# Single-residue changes in a minibinder against a DUF6894 protein

The target was a DUF6894 domain-containing protein from Bradyrhizobium.

Target sequence: MQRYYFPIIHNGRFQPDSDGEVFGSADLAGQYGARVAQDIGSDPDYDPFSETVVVVVDDSGTEIARHRVEERRSDGGEPSSGREEGLWRGGSGPV

Starting binder sequence: HSLNFVFLNPRRISVEELRRVIRENREEYERYRVFLEEEGEWYDIYVPASELSPLKYAYLYNPETGEAYRVIVPPVILRQLLRELRQ

The two are predicted to dock like this:
Amino acid sequence: MQRYYFPIIHNGRFQPDSDGEVFGSADLAGQYGARVAQDIGSDPDYDPFSETVVVVVDDSGTEIARHRVEERRSDGGEPSSGREEGLWRGGSGPV
Amino acid sequence: HSLNFVFLNPRRISVEELRRVIRENREEYERYRVFLEEEGEWYDIYVPASELSPLKYAYLYNPETGEAYRVIVPPVILRQLLRELRQ
């Protein structure tokens, strides 16, 4: 049993987690951090051009994992509708 | 009191939407008047009263400008925000 912390980096700004939560292992804490990132990215309000990272830190201050937030298209929120390649001019497929 | 906090993805909403949400969810929000240090302005913050709340948003209202915002508060953010707001 150890306490783990989940600070968030959002568009270059750091939100510390001064409270943390207790987990039986680093693996369980890492899974929780991944779930936090997934929940953020699934929200319809989440801006797909944001850069958000959930960091997992143990009680000694060591980073044991980090999880980049990725948007979930299937939840709605359509600034990227039809659009991983929406910035591609005229073409589909080419680099 | 002052608050130094990073809010996730503020999205502008109308005051009418804010009023509707608070009216429809009475007693599920706590209201705090705070000075947001990064913004340099006073805001009313409406925050779900429990980290176990199914409500996924908090709300920021600037009474001087009349601007309202909705922000994402996952549980890890919500518990930290509540602790800071309650002292």

All structures and binding effects described here were predicted by computation, and none was measured.

## 1. V76P

Changing binder V76 to proline greatly improved predicted binding. Near the start of helix 2, valine had contacted target V36, whereas proline reached both V36 and F6. Its compact ring probably suited this hydrophobic patch and may have steadied the helix's first turn. This design became the parent sequence.

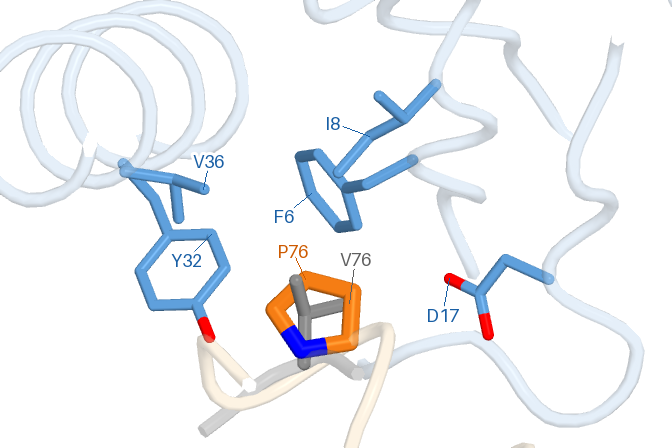
V76P beside target F6, I8, D17, Y32 and V36, with the old side chain gray, the new one orange and target residues blue. Only one of the repeated predictions is pictured each time, with dashes for its possible hydrogen bonds; a bond that most other predictions lack is treated as absent in the text.

## 2. I72A

I72A, in binder strand 4, gave a much better predicted binder. Isoleucine had lain against target D43 and D45, while alanine only grazed D43. Binder N9 gained contact with both aspartates and a hydrogen bond to the target I40 backbone, suggesting that isoleucine had obstructed a better polar fit. The change was kept.

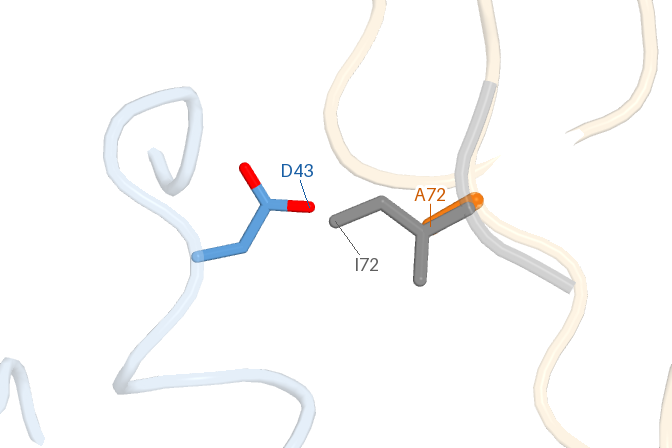
I72A beside target D43, with the old binder overlaid on the new pose.

## 3. R79Y

R79Y, in helix 2, was predicted to be very harmful. Arginine had formed salt bridges with target D17 and E21 and a hydrogen bond to the G20 backbone. Tyrosine merely brushed target D19 and E21, and this acidic patch probably needed the positive charge.

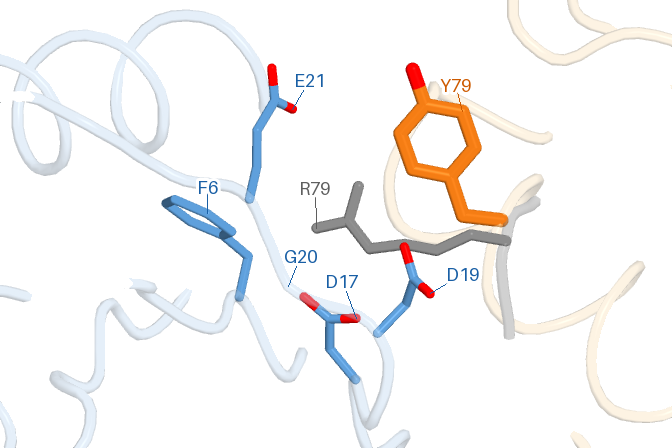
R79Y among target D17, D19, G20 and E21.

## 4. P76Y

Predicted binding was sharply reduced by P76Y. Tyrosine retained target F6, exchanged V36 for Y32, and hydrogen-bonded to D17 and the G20 backbone. However, the binder shifted, and its R79 lost the salt bridge to target D17. The large ring apparently gained contacts at the expense of the surrounding fit.

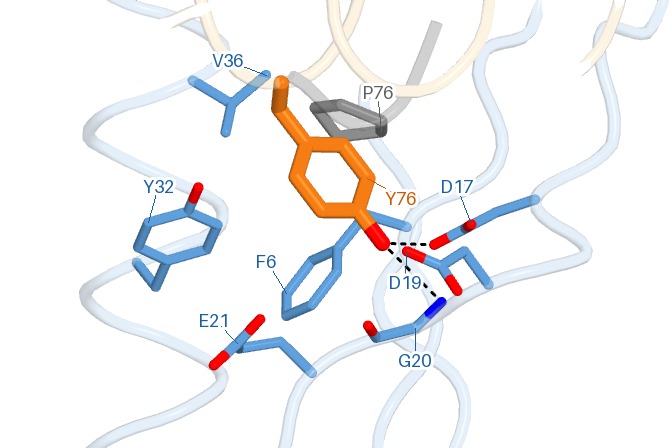
P76Y among target F6, D17, G20, Y32 and V36.

## 5. P76F

The P76F design was a much poorer predicted binder than the parent sequence. Phenylalanine kept target F6 and V36 and added I8, D17 and Y32, but the binder moved again, separating its I77 from target I8 and breaking its R79 salt bridge to target D17. Bulk therefore seemed the likely problem with both aromatic residues.

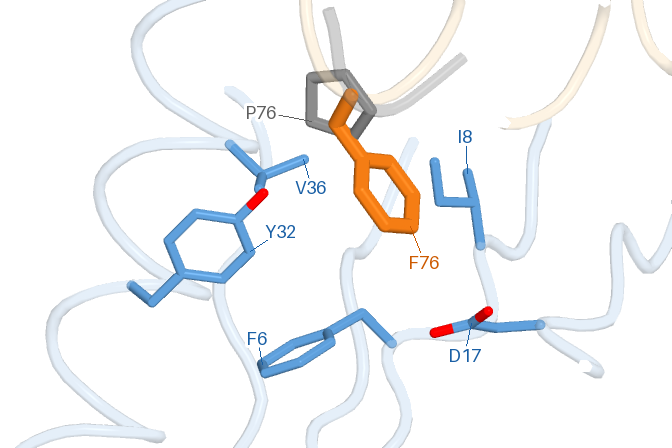
P76F among target F6, I8, D17, Y32 and V36, with the old binder overlaid on the new pose.

## 6. P10V

P10V, in a binder loop, improved predicted binding. Both residues contacted target W88, but with valine present, binder F7 also met W88 and binder L8 met target I8. Releasing the backbone constraint of proline may have let the loop settle against the target. The change joined V76P and I72A in the parent sequence.

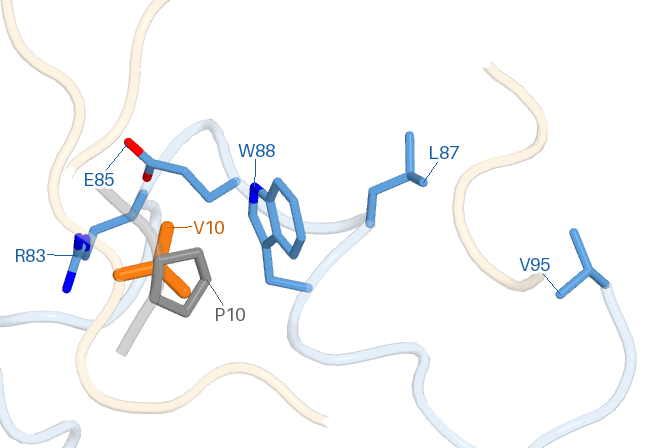
P10V near target E85, L87 and W88.

## 7. V6F

With V6F in the same loop, predicted binding was essentially unchanged. Phenylalanine preserved contacts with target H10, R13 and Q15, including the backbone hydrogen bond to Q15, and added I8 and F14. Binder N4 and F5 lost their hydrogen bonds to target R13, possibly offsetting the gains. The parent sequence kept valine.

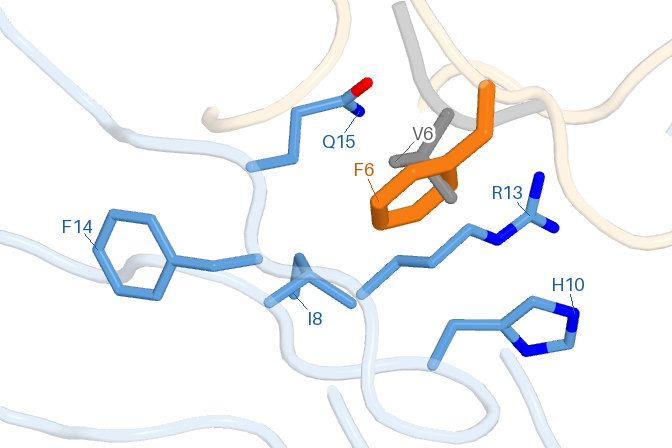
V6F against target I8, H10, R13, F14 and Q15.

## 8. Y43F

Y43F, in strand 2, was predicted to be harmless, though it was not adopted. Either ring rested against target W88, suggesting that the tyrosine hydroxyl contributed little.

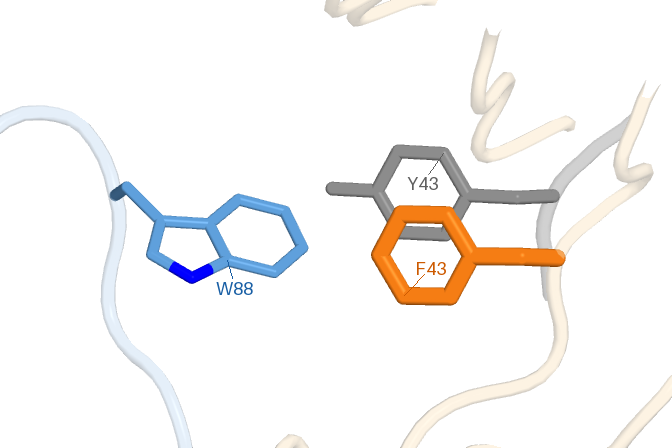
Y43F beside target W88.

## 9. R83A

Replacing binder R83 with alanine reduced predicted binding. From helix 2, arginine had contacted target S18 and formed a salt bridge with D19, whereas alanine scarcely reached either. As at position 79, a long, positively charged side chain appeared to suit the target's acidic loop.

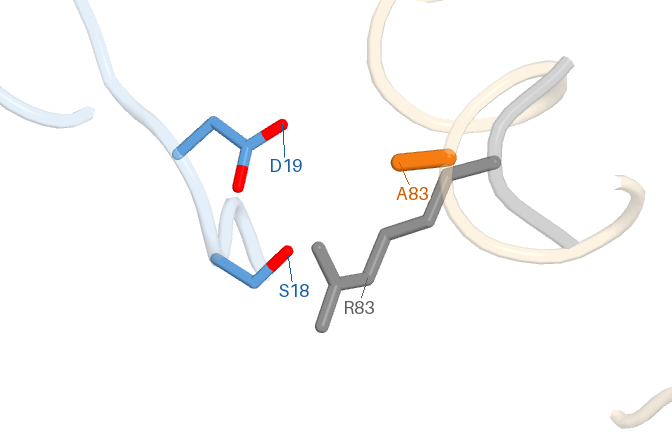
R83A beside target S18 and D19.

## 10. F5Y

The loop change F5Y yielded a poorer predicted binder. Tyrosine still lay against target Q15, but the backbone hydrogen bond to target R13 disappeared. The added hydroxyl may have disturbed the loop's alignment with the target strand, and new polar contacts elsewhere did not appear to compensate.

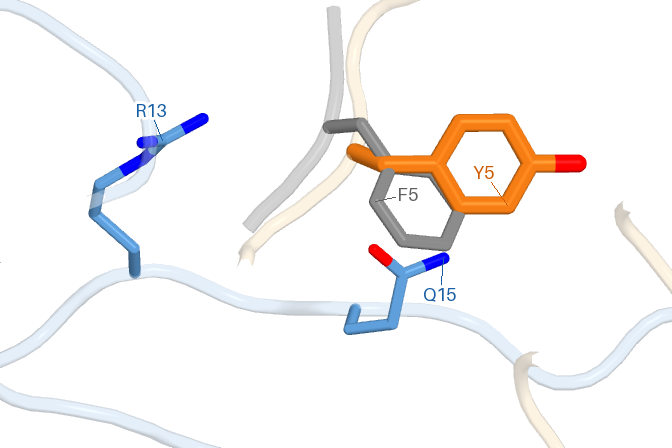
F5Y beside target R13 and Q15.

## 11. A72L

A72L left predicted binding about the same, and alanine was retained. Leucine contacted target I40 and D43, while binder N9 exchanged its packing against D43 for a hydrogen bond. Since leucine is as large as isoleucine, the earlier obstacle was probably one of shape, perhaps isoleucine's branching next to the backbone.

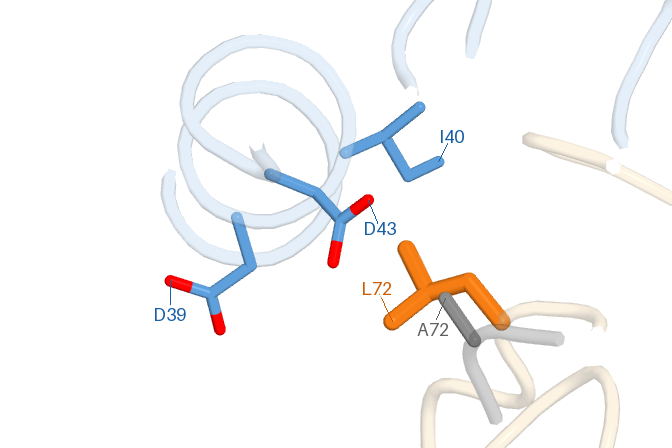
A72L near target D39, I40 and D43.

## 12. F7Y

F7Y was predicted to be harmful. This loop residue stayed in contact with target W88, but the binder shifted: its F5 lost interactions with target R13 and Q15, and its L8 parted from target I8. Accommodating the hydroxyl may have displaced these neighbors.

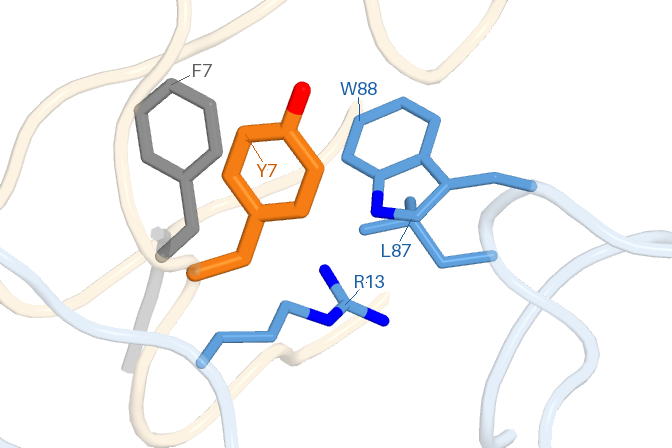
F7Y near target R13, L87 and W88.

## 13. L8H

L8H greatly reduced predicted binding. Leucine had extended from the binder loop to target I8, H10 and I40, of which histidine retained only H10. A polar, planar ring was probably a poor match for the target's hydrophobic isoleucines.

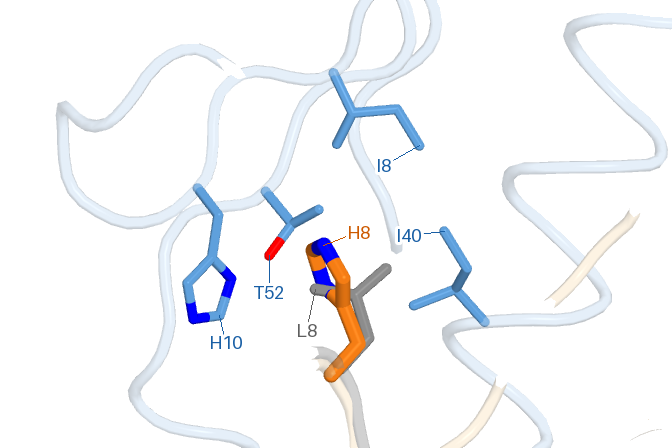
L8H among target I8, H10, I40 and T52.

## 14. R70P

Introducing R70P into strand 4 produced a far poorer predicted binder. Arginine had formed a salt bridge with target D45, but the new design could not be placed reliably on the target. Proline both removes the charge and tends to disrupt strands, so either effect could have been responsible.

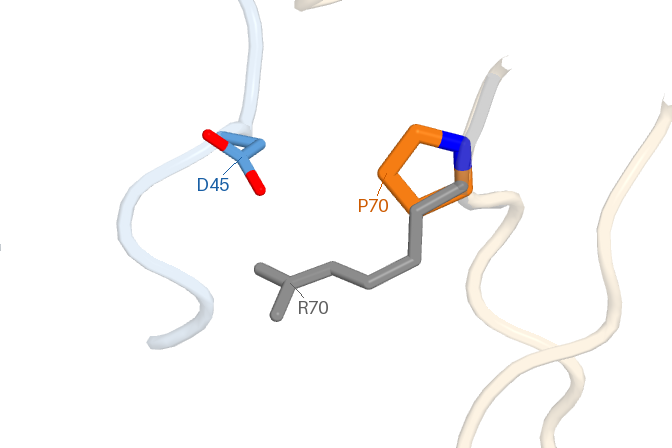
R70P near target D45, with the variant overlaid on the earlier design's pose.

## 15. Q80N

Predicted binding was reduced when binder Q80, in helix 2, became asparagine. Glutamine had contacted target P16 and hydrogen-bonded to the backbone and side chain of S18. Asparagine bonded to the P16 backbone instead, suggesting that the shorter amide could not reach S18.

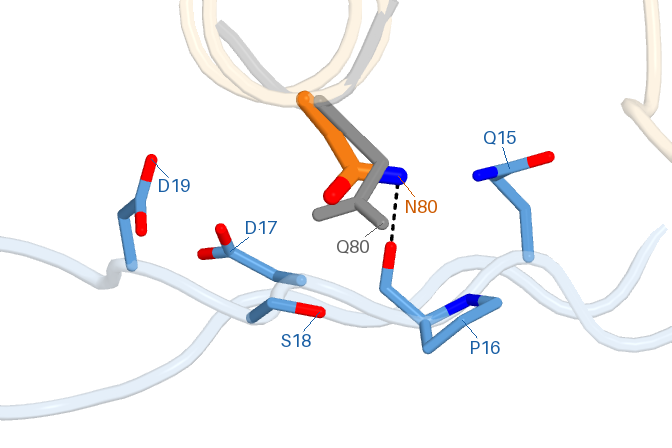
Q80N beside target P16, D17, S18 and D19.

## 16. P76D

P76D was predicted to be severely harmful. Whereas proline had nestled against target F6 and V36, no dependable bound arrangement emerged for aspartate. A negative charge was probably costly on this hydrophobic patch, particularly with target D17 nearby.

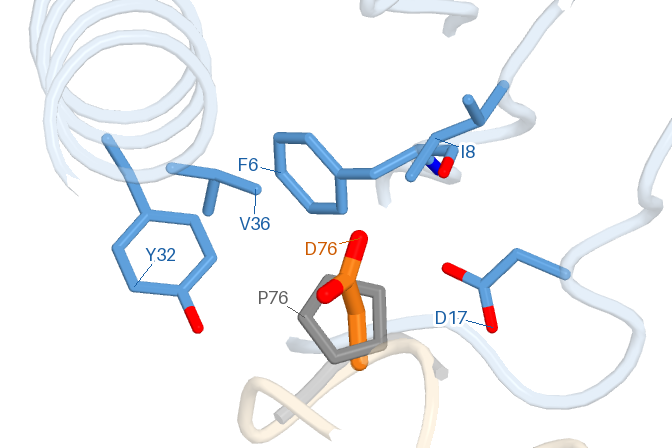
P76D near target F6, D17 and V36, with the variant overlaid on the earlier design's pose.

## 17. F7W

F7W made no appreciable difference to predicted binding and was not carried forward. Tryptophan gave up the contact with target W88 and only skimmed H10. That contact thus seemed dispensable, and size alone could not explain the earlier tyrosine result.

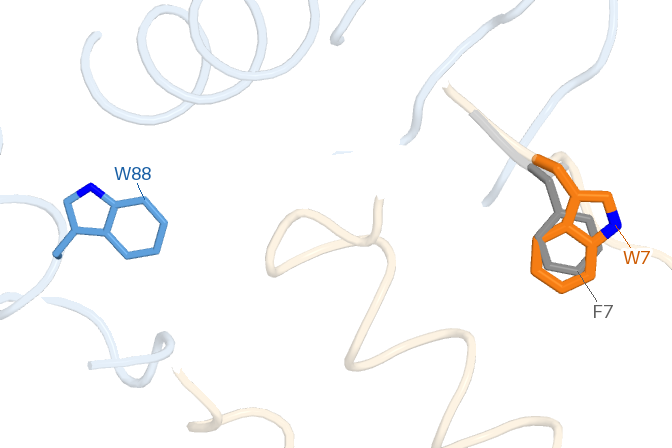
F7W near target W88.

## 18. P76N

The P76N design was a much poorer predicted binder. Asparagine kept target V36 and gained a backbone hydrogen bond to Y32, but lost F6. Even without charge or aromatic bulk, a polar side chain appeared ill suited to this site.

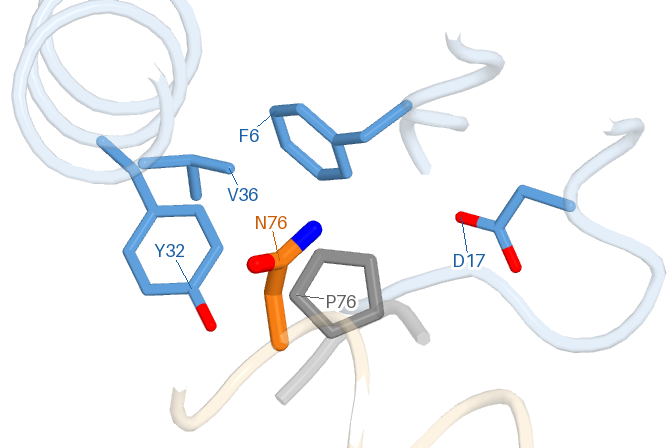
P76N among target F6, D17, Y32 and V36.

## 19. I77V

I77V, in helix 2, was predicted to be harmless but was not kept. Isoleucine had contacted target I8 and Q15, while valine made only marginal contact with I8. The extra reach of isoleucine apparently mattered little.

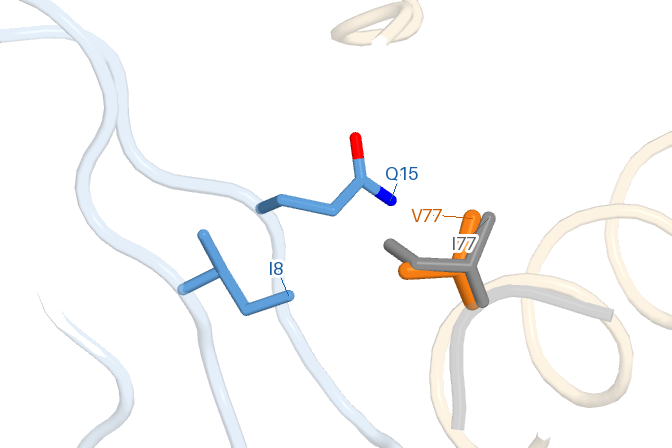
I77V beside target I8 and Q15.

## Final design and the target's preferences

The best design combined P10V, I72A and V76P. It was a far better predicted binder than the starting sequence, and its interface was modelled with confidence.

Final binder sequence: HSLNFVFLNVRRISVEELRRVIRENREEYERYRVFLEEEGEWYDIYVPASELSPLKYAYLYNPETGEAYRVAVPPPILRQLLRELRQ

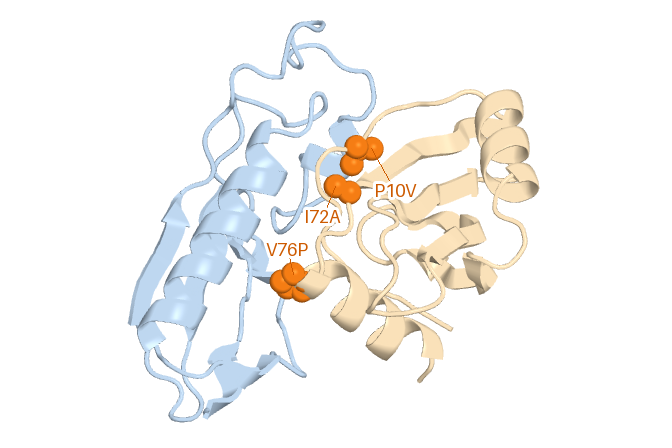
The final complex, with the target pale blue, the binder pale orange and side chains that differ from the start shown as orange spheres.

The predictions favored well-fitted hydrophobic contacts flanked by polar ones. Binder position 76 was best served by compact, nonpolar proline against target F6 and V36, and position 8 by leucine against target I8 and I40. Along the acidic target stretch from D17 to E21, they favored arginine at binder positions 79 and 83 and the longer amide of glutamine at 80. Alanine or leucine was preferred to isoleucine at binder position 72, and valine to proline at 10. Binder R70 paired with target D45, although the value of its charge was not isolated.

Binder positions 6, 43 and 77 tolerated the hydrophobic replacements tried, and position 7 accepted tryptophan. The predictions disfavored aromatic or polar residues at 76, histidine at 8, proline at 70, tyrosine at 5 or 7, and loss of the helix 2 arginines at 79 or 83. Added contacts at a single position brought no predicted benefit when the binder shifted and gave up neighboring interactions.